# Designing a minibinder against a PTS EIIA domain

The target is a PTS EIIA type-2 domain-containing protein from Spirochaetota.

Target sequence: MGTLARMVRQECVLLDVDVSAKAEILSCLIQSLYDAGYLSDTELLRRDIMAREAQASTNIGYGCAVPHAHSAALDKSLLAIARLAHPLEADTPDGQPVNLVFLLAGPRDSAGLHLKLLSKLVRLLHDADLRQALLSAADSQAICHLLLEKDT

Starting binder sequence: EFFPFFNFDLKNEKLLRIFRRAYRILGIDLEELARERGEDVDEIRQELYEELAEMYEDMVEEAR

Here is the predicted structure of the unmutated complex.
Amino acid sequence: MGTLARMVRQECVLLDVDVSAKAEILSCLIQSLYDAGYLSDTELLRRDIMAREAQASTNIGYGCAVPHAHSAALDKSLLAIARLAHPLEADTPDGQPVNLVFLLAGPRDSAGLHLKLLSKLVRLLHDADLRQALLSAADSQAICHLLLEKDT
Amino acid sequence: EFFPFFNFDLKNEKLLRIFRRAYRILGIDLEELARERGEDVDEIRQELYEELAEMYEDMVEEAR
Repeated sequence: MGTLARMVRQECVLLDVDVSAKAEILSCLIQSLYDAGYLSDTELLRRDIMAREAQASTNIGYGCAVPHAHSAALDKSLLAIARLAHPLEADTPDGQPVNLVFLLAGPRDSAGLHLKLLSKLVRLLHDADLRQALLSAADSQAICHLLLEKDT
Repeated sequence: EFFPFFNFDLKNEKLLRIFRRAYRILGIDLEELARERGEDVDEIRQELYEELAEMYEDMVEEAR
């Protein structure tokens, strides 16, 4: 179905993010949602994401992390993406550092949708060709097109 | 555990750790969903396990 690709917003796909901690990456992604008009309470969303991350790390391997939360700060589910300028060392199941971060955030009544989207994202990120294409994509539009192609 | 009869060579072992991480992550969200809806988490968990097992089998087959 194409539901994952429809959640991504090109203005919230950040390339060459140059920070040294996951919390800073999350702040960049949250700011992009605010700047694009999808979010008015950045602190509430930040707290909800950090609370979820504290339960168990969302570093899934293959250089990917999937931080996510349900939050009253949003009235629809959205996917924001950061490609890092430098790999972030972290505790990962395959020993790979993180270079791609996929933030999924949406309202509290979207838990079933989020579970489905997270499962699909995990499946897509196991595709090595897709991961390499995302890492070498020229711009945010190219990243969005890659997700559209693989999500169909 | 997920795949009681699969051989654990080095490539399959890494894939298993990745799927175990995914299962732990999705399992937390699944418990929240069950609480929100008043549903039996064990039934929903079984469906998640079956989905991840199918994905793991597909990826092991592709790696051969």

Every structure and outcome here is a computational prediction, and none has been tested in the laboratory.

## Contacts along the two binder helices

The starting design is our template, the best design so far and the one on which each mutant is built. Its Glu32 only grazes the target's His70, so what happens with lysine in place of Glu32?

The mutant ranks far worse and cannot be placed reliably on the target. Reversing the charge may upset the local electrostatics, but so faint a contact does not explain the drop.

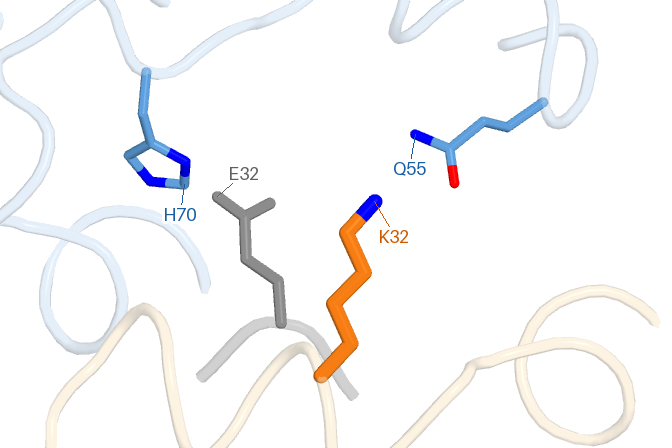
Lysine in place of binder Glu32, laid onto the template's pose, with the old side chain gray, the new one orange, and the target's Gln55 and His70 blue. Here and below, any dashes link polar atoms that lie close in one sampled model; the text follows the consensus of the predictions, so the two can differ.

On the binder's first helix, Arg21 hydrogen-bonds to the backbone of the target's Asn59 and rests against Pro93. How does tyrosine in place of Arg21 fare?

It comes out behind in the prediction. Tyrosine keeps Pro93 and bonds to the target's Ser57 backbone instead of Asn59, while binder Arg24 loses touch with target Ala56. Arginine's flexible stem and hydrogen-donating tip probably suit this loop better than a rigid ring.

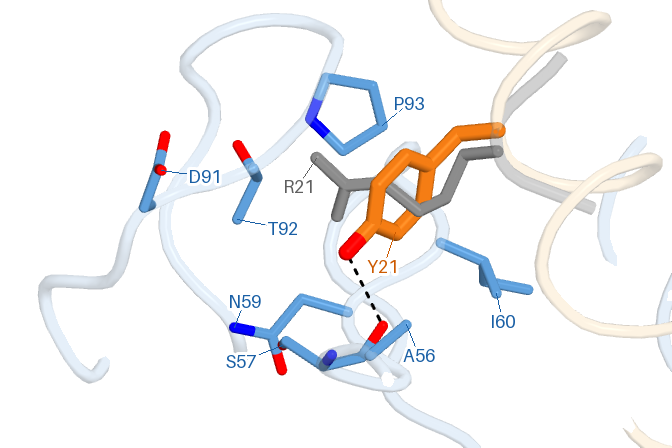
Tyrosine in place of binder Arg21, beside the target's Ser57, Asn59 and Pro93.

On the second helix, Met55 lies against the target's Val122 and Arg123. What does leucine in place of Met55 do?

In this template it is predicted to impair binding severely, and no dependable binding position emerges. Both side chains are hydrophobic, and the contacts leave the result unexplained.

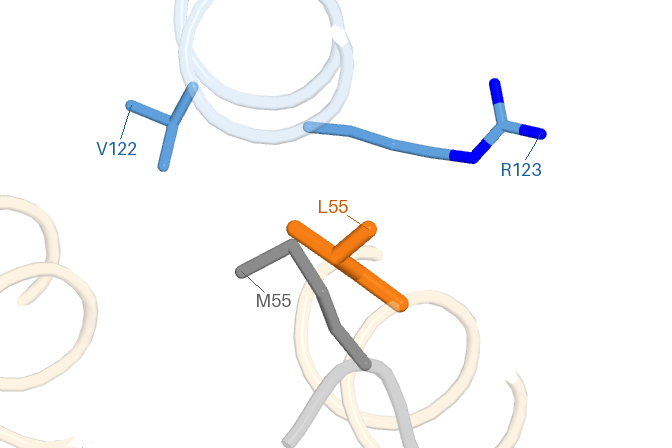
Leucine in place of binder Met55, with the target's Val122 and Arg123.

Binder Arg17 touches the target's Pro93 and bonds to its backbone, while Ile28 meets the target's Arg52, Gln55 and Ala56. What about isoleucine in place of Arg17 together with methionine in place of Ile28?

The pair ranks far worse, and its placement is uncertain. Isoleucine cannot supply arginine's side-chain hydrogen bond, though this mutant alone cannot tell us which mutation is responsible.

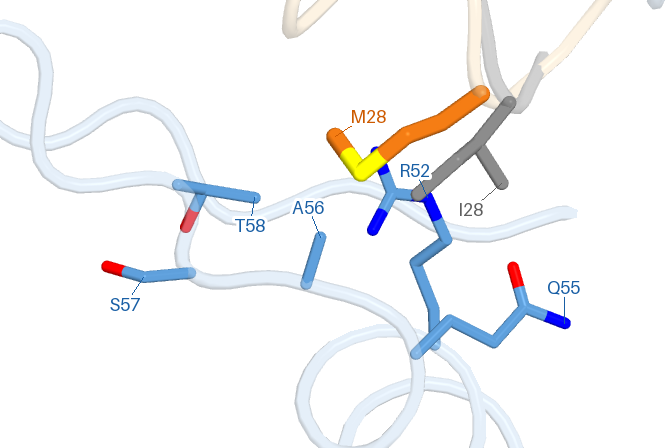
Methionine in place of binder Ile28, near the target's Arg52, Gln55 and Ala56.

Binder Phe19 just brushes the target's His126, and Arg21 engages the target's Asn59 and Pro93. What follows from tyrosine in place of Phe19 and alanine in place of Arg21?

This mutant falls far behind in the prediction, without a clear docking arrangement. Losing arginine's reach to the loops is a plausible cause, but the added hydroxyl at position 19 may contribute.

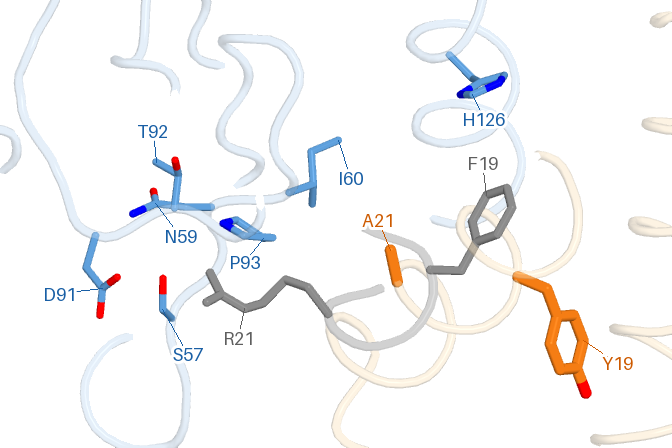
Alanine in place of binder Arg21 and tyrosine in place of Phe19, with the target's Asn59, Pro93 and His126.

Binder Ile18 nestles among the target's Tyr62, Pro93 and Asp94. How does glutamine in place of Ile18 compare?

It ranks worse, and the modelled complex is too uncertain to show new contacts. The tyrosine and proline rings probably prefer a hydrophobic neighbor to a polar amide.

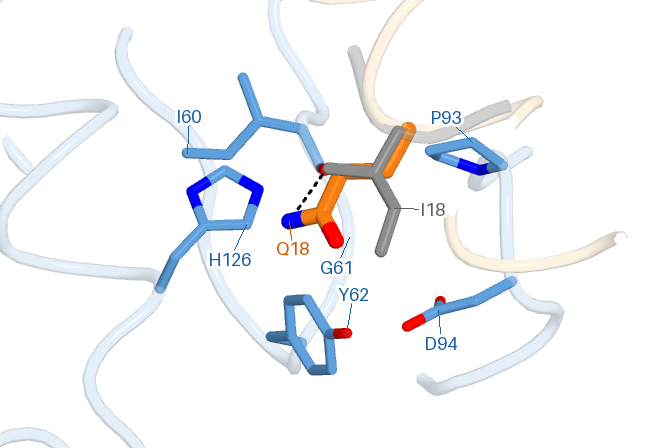
Glutamine in place of binder Ile18, with the target's Tyr62, Pro93 and Asp94.

## Around the target's Arg52, His70 and Ala111

Binder Leu33 sits against the target's Ala111 and Gly112. What is the effect of tyrosine in place of Leu33?

Predicted binding is greatly impaired, with no trustworthy fit to the target. Alanine and glycine let a partner come close to the helix backbone, so a bulky ring may lack room.

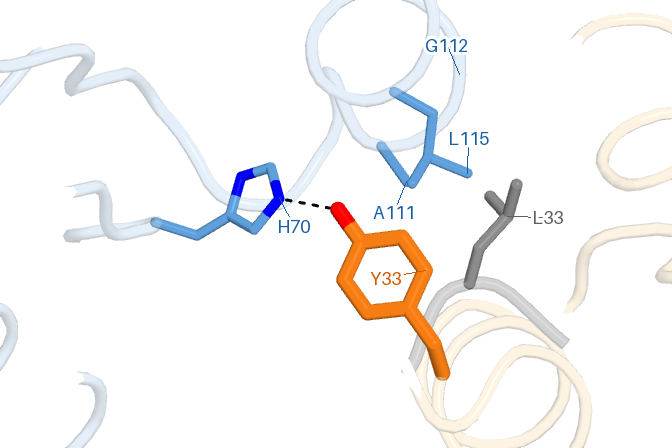
Tyrosine in place of binder Leu33, near the target's Ala111, Gly112 and Leu115.

Return to binder Ile28, which contacts the target's Arg52, Gln55 and Ala56. What does methionine in place of Ile28 do by itself?

It ranks far worse and again leaves the binder's position unresolved, so this mutation is harmful even with Arg17 intact. A compact, branched side chain may fit here better than a long, flexible one.

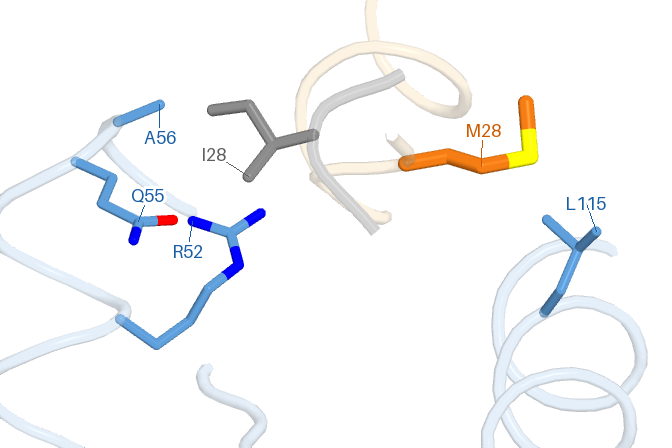
Methionine in place of binder Ile28, with the target's Arg52, Gln55, Ala56 and Leu115.

Binder Asp29 forms a salt bridge with the target's Arg52 and a hydrogen bond with His68. What happens with glutamate in place of Asp29, the same charge on a longer stem?

The mutant comes out ahead in the prediction and becomes the template. Glu29 gives up the old partners, bonds to the target's His70 and lies against Ala111, His114, Leu115 and Leu118. Binder Arg21 also gains a bond to target Ser57, and binder Glu36 to the Ala111 backbone. The extra carbon apparently lets position 29 reach a snugger site.

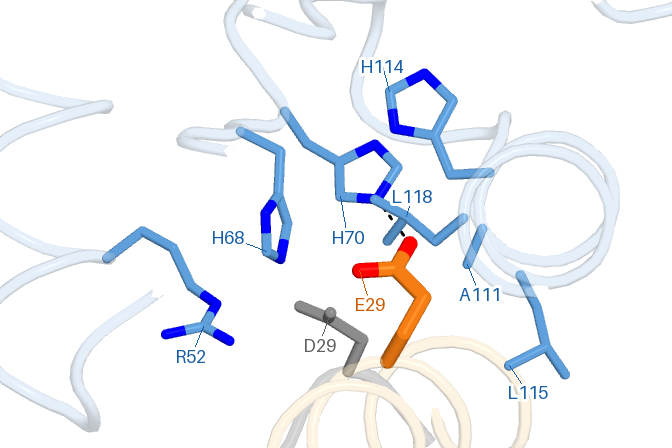
Glutamate in place of binder Asp29, among the target's Arg52, His68, His70, His114 and Leu115.

## The target's loops and the neighboring helix

In this template, Arg24 bonds to the backbone of the target's Gln55 and touches Ala56. How does asparagine in place of Arg24 rank?

It ranks about level, so arginine stays. The shorter side chain makes no lasting contact with the target, which suggests that Arg24's contacts contribute little.

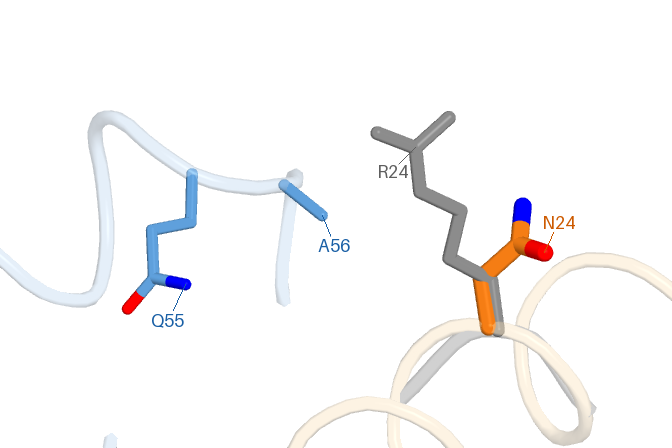
Asparagine in place of binder Arg24, beside the target's Gln55 and Ala56.

Binder Ile25 touches the target's Thr58, and binder Leu33 covers Ala111 and Gly112. What comes of methionine in place of Ile25 with valine in place of Leu33?

Together they are predicted to improve binding, and both enter the template. Met25 extends across the target's Thr58, Ile60, Val66 and His68, and its backbone bonds to Arg52. Val33 meets the target's Ala111 and Leu115. Elsewhere, binder Arg21 gains a bond to the Asp91 backbone, and binder Met55 and Met59 reach His126 and Tyr62, respectively. Fuller hydrophobic packing by Met25 is a plausible reason, although neither mutation is tested alone.

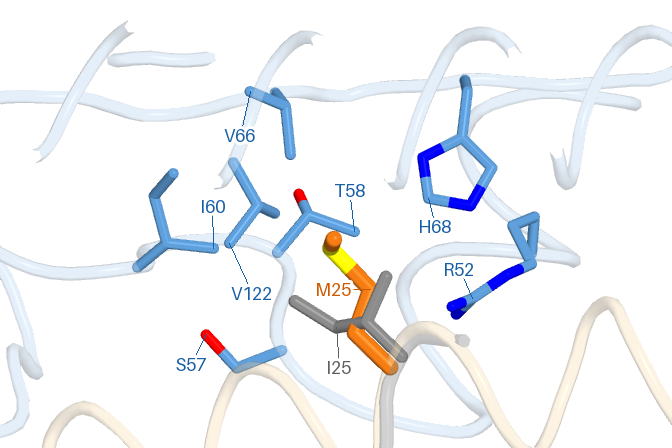
Methionine in place of binder Ile25, among the target's Thr58, Ile60, Val66 and His68.

Binder Ile18 still rests on the target's Tyr62, Pro93 and Asp94, while binder Met55 spans Val122, Arg123 and His126. What if we put aspartate in place of Ile18 and serine in place of Met55?

The mutant ranks far worse, and the binder shifts on the target. Asp18 now touches the target's Tyr62 and His126, and Ser55 bonds to Arg123. Binder Arg17 lets go of Pro93, and Glu29 picks up the target's Arg52 and His68. Making both hydrophobic positions small and polar probably removes packing that holds the helices in place.

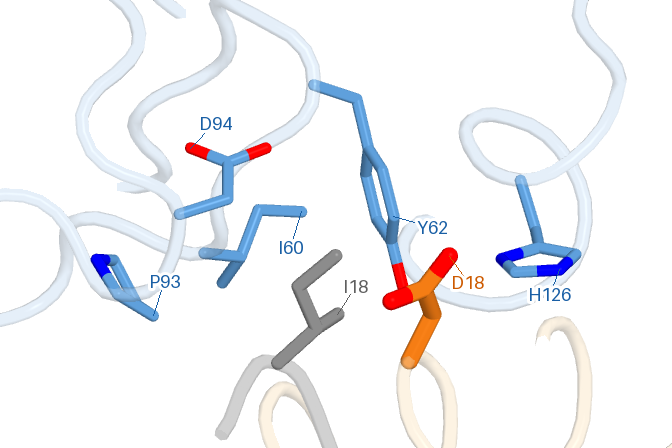
Aspartate in place of binder Ile18, with the target's Tyr62, Pro93, Asp94 and His126.

Binder Arg17 and Arg24 bond to the target's backbone at Pro93 and Gln55, respectively. Where do histidine in place of Arg17 and alanine in place of Arg24 leave the design?

They put it behind in the prediction. His17 touches Pro93 without the hydrogen bond, Ala24 has no consistent partner, and binder Met55 and Met59 lose His126 and Tyr62. Since asparagine is tolerated at position 24, suspicion falls on position 17, but the pair does not prove it.

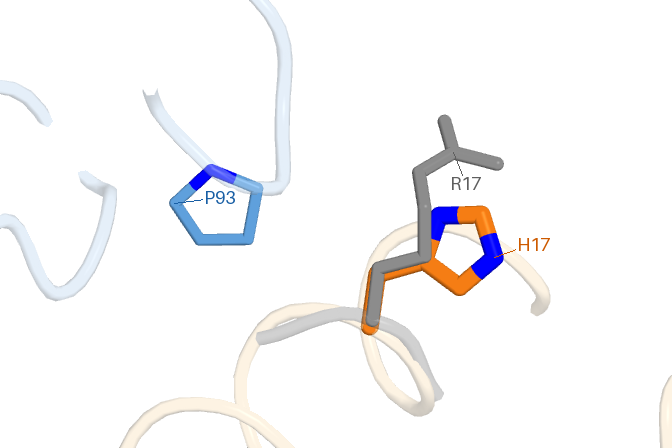
Histidine in place of binder Arg17, next to the target's Pro93.

Binder Glu29 bonds to the target's His70 and lies along the helix from Ala111 to Leu118. What does glutamine in place of Glu29 change?

Predicted binding is essentially unchanged, and the template keeps glutamate. Glutamine retains the His70 bond and the packing against His114, Leu115 and Leu118, and it bonds to the Ala111 backbone. Length and hydrogen bonding seem to matter more here than charge.

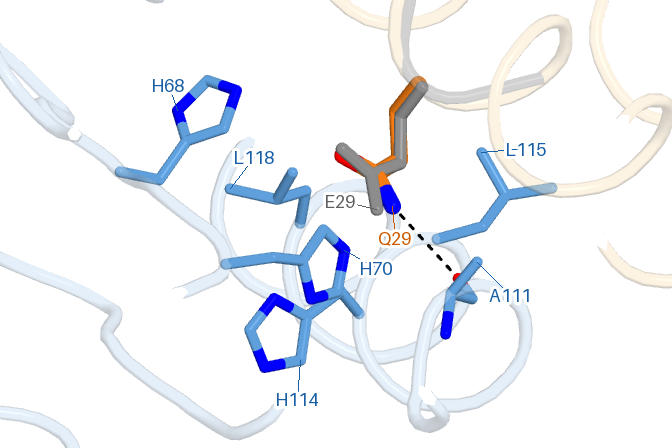
Glutamine in place of binder Glu29, among the target's His70, Ala111, His114, Leu115 and Leu118.

Binder Arg17 bonds to the target's Pro93 backbone, and Arg21 to the target's Ser57 and the backbones of Asn59 and Asp91. How do leucine in place of Arg17 and valine in place of Arg21 perform?

The combination ranks worse. Both residues touch Pro93, and Val21 adds the target's Ile60, but their hydrogen bonds are gone. Hydrophobic contact seems a poor substitute on these loops, even with a new salt bridge between binder Glu54 and target Arg123.

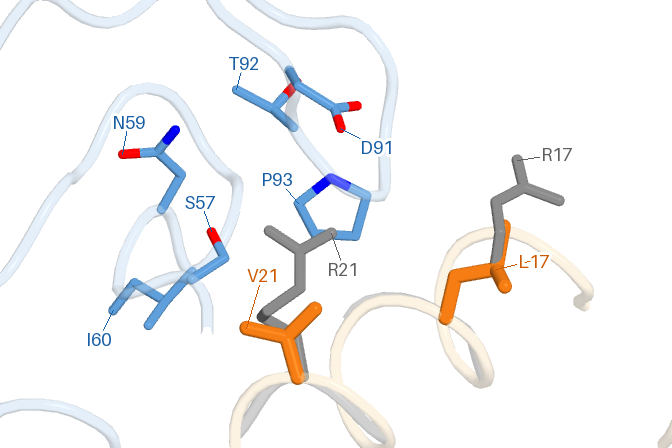
Valine in place of binder Arg21 and leucine in place of Arg17, near the target's Ser57, Ile60 and Pro93.

Consider binder Arg24 again, with its bond to the target's Gln55 backbone and its contact with Ala56. What about lysine in place of Arg24?

The prediction is roughly a tie, leaving the template as it is. Lysine keeps Ala56 but drops the hydrogen bond, a further sign that this bond is dispensable.

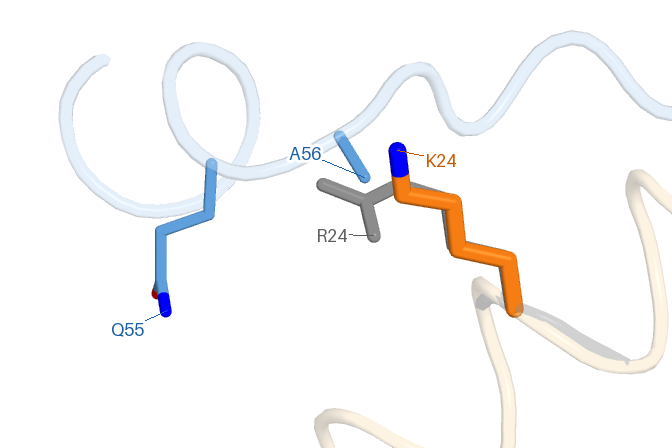
Lysine in place of binder Arg24, beside the target's Gln55 and Ala56.

Binder Arg21 links the target's Ser57, Asn59 and Asp91, while Leu26 presses on the target's Leu115, Leu118 and Ser119. What results from leucine in place of Arg21 and methionine in place of Leu26?

They are predicted to impair binding. Leu21 contacts the target's Ser57, Ile60 and Pro93 without hydrogen bonds, while Met26 keeps leucine's partners and adds Val122. The lost arginine is the likelier cause, since every mutant lacking it ranks worse, though Met26 is not tested separately.

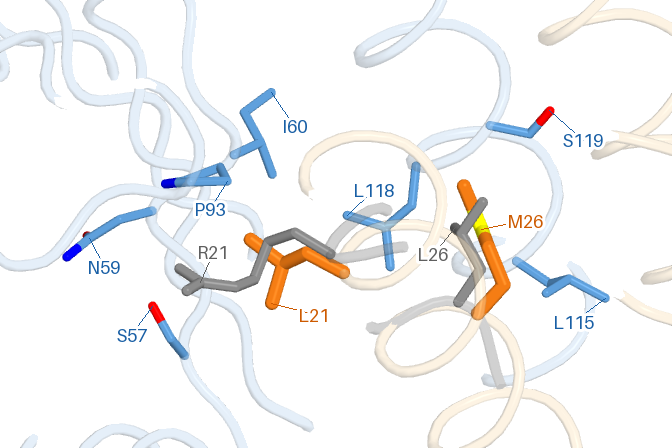
Leucine in place of binder Arg21 and methionine in place of Leu26, with the target's Ser57, Pro93, Leu115 and Leu118.

Binder Ile28 now touches the target's Arg52, and binder Met55 meets Val122, Arg123 and His126. What happens with valine in place of Ile28 and leucine in place of Met55?

This mutant ranks better and becomes the template. Val28 contacts the target's Arg52 and Gln55, Leu55 sits against Val122 and His126, and binder Glu51 gains a salt bridge with target Lys116. Recall that Leu55 alone ranks far worse in the starting design. Its effect appears to depend on Val28, the earlier accepted mutations or both, so neither new residue can take sole credit.

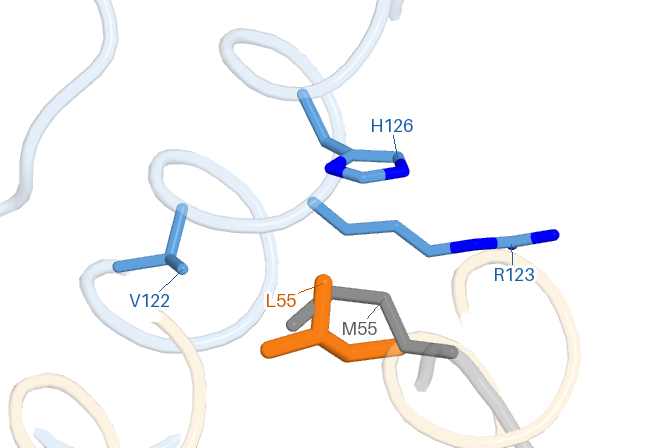
Leucine in place of binder Met55, with the target's Val122, Arg123 and His126.

## The whole interface

The best design overall carries Met25, Val28, Glu29, Val33 and Leu55, and comes out far ahead of the start, with a confidently predicted interface.

Final binder sequence: EFFPFFNFDLKNEKLLRIFRRAYRMLGVELEEVARERGEDVDEIRQELYEELAELYEDMVEEAR

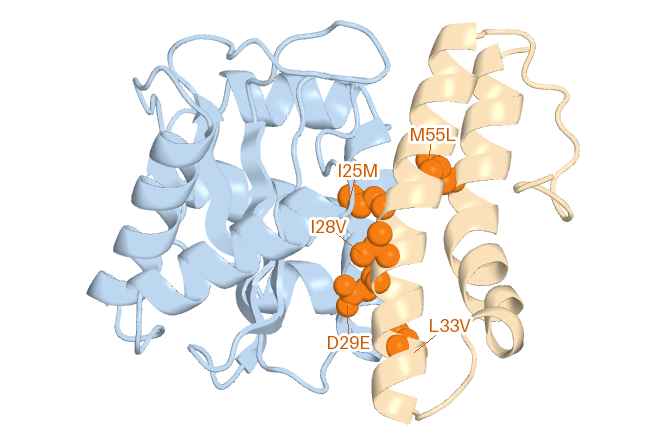
The whole final complex, with the target pale blue, the binder pale orange and the side chains that differ from the start as orange spheres.

The predictions favor a first helix that combines hydrogen bonding with hydrophobic packing. Binder Arg21, and less certainly Arg17, supply long hydrogen-bond donors for the target's loops, while Ile18 offers a hydrophobic surface to the target's Tyr62 and Pro93. Binder Met25 reaches the target's Ile60 and Val66, and binder Leu26 covers Leu115 and Leu118. Position 29 does best with glutamate or glutamine, long enough to bond to the target's His70. Compact, branched residues suit positions 28 and 33, whereas position 24 accepts arginine, lysine or asparagine.

On the second helix, the favored design sets a hydrophobic residue at 55 against the target's Val122 and His126. Acidic binder residues surround it, with Glu51 pairing with target Lys116, and Glu54 and Asp58 with target Arg123, although no mutant tests these directly.

The predictions argue against replacing Arg21, making position 18 polar, and introducing methionine at 28, lysine at 32 or tyrosine at 33. Each of these warnings comes from a particular template, and as Leu55 shows, a residue disfavored in one setting can belong to a better-ranked design in another.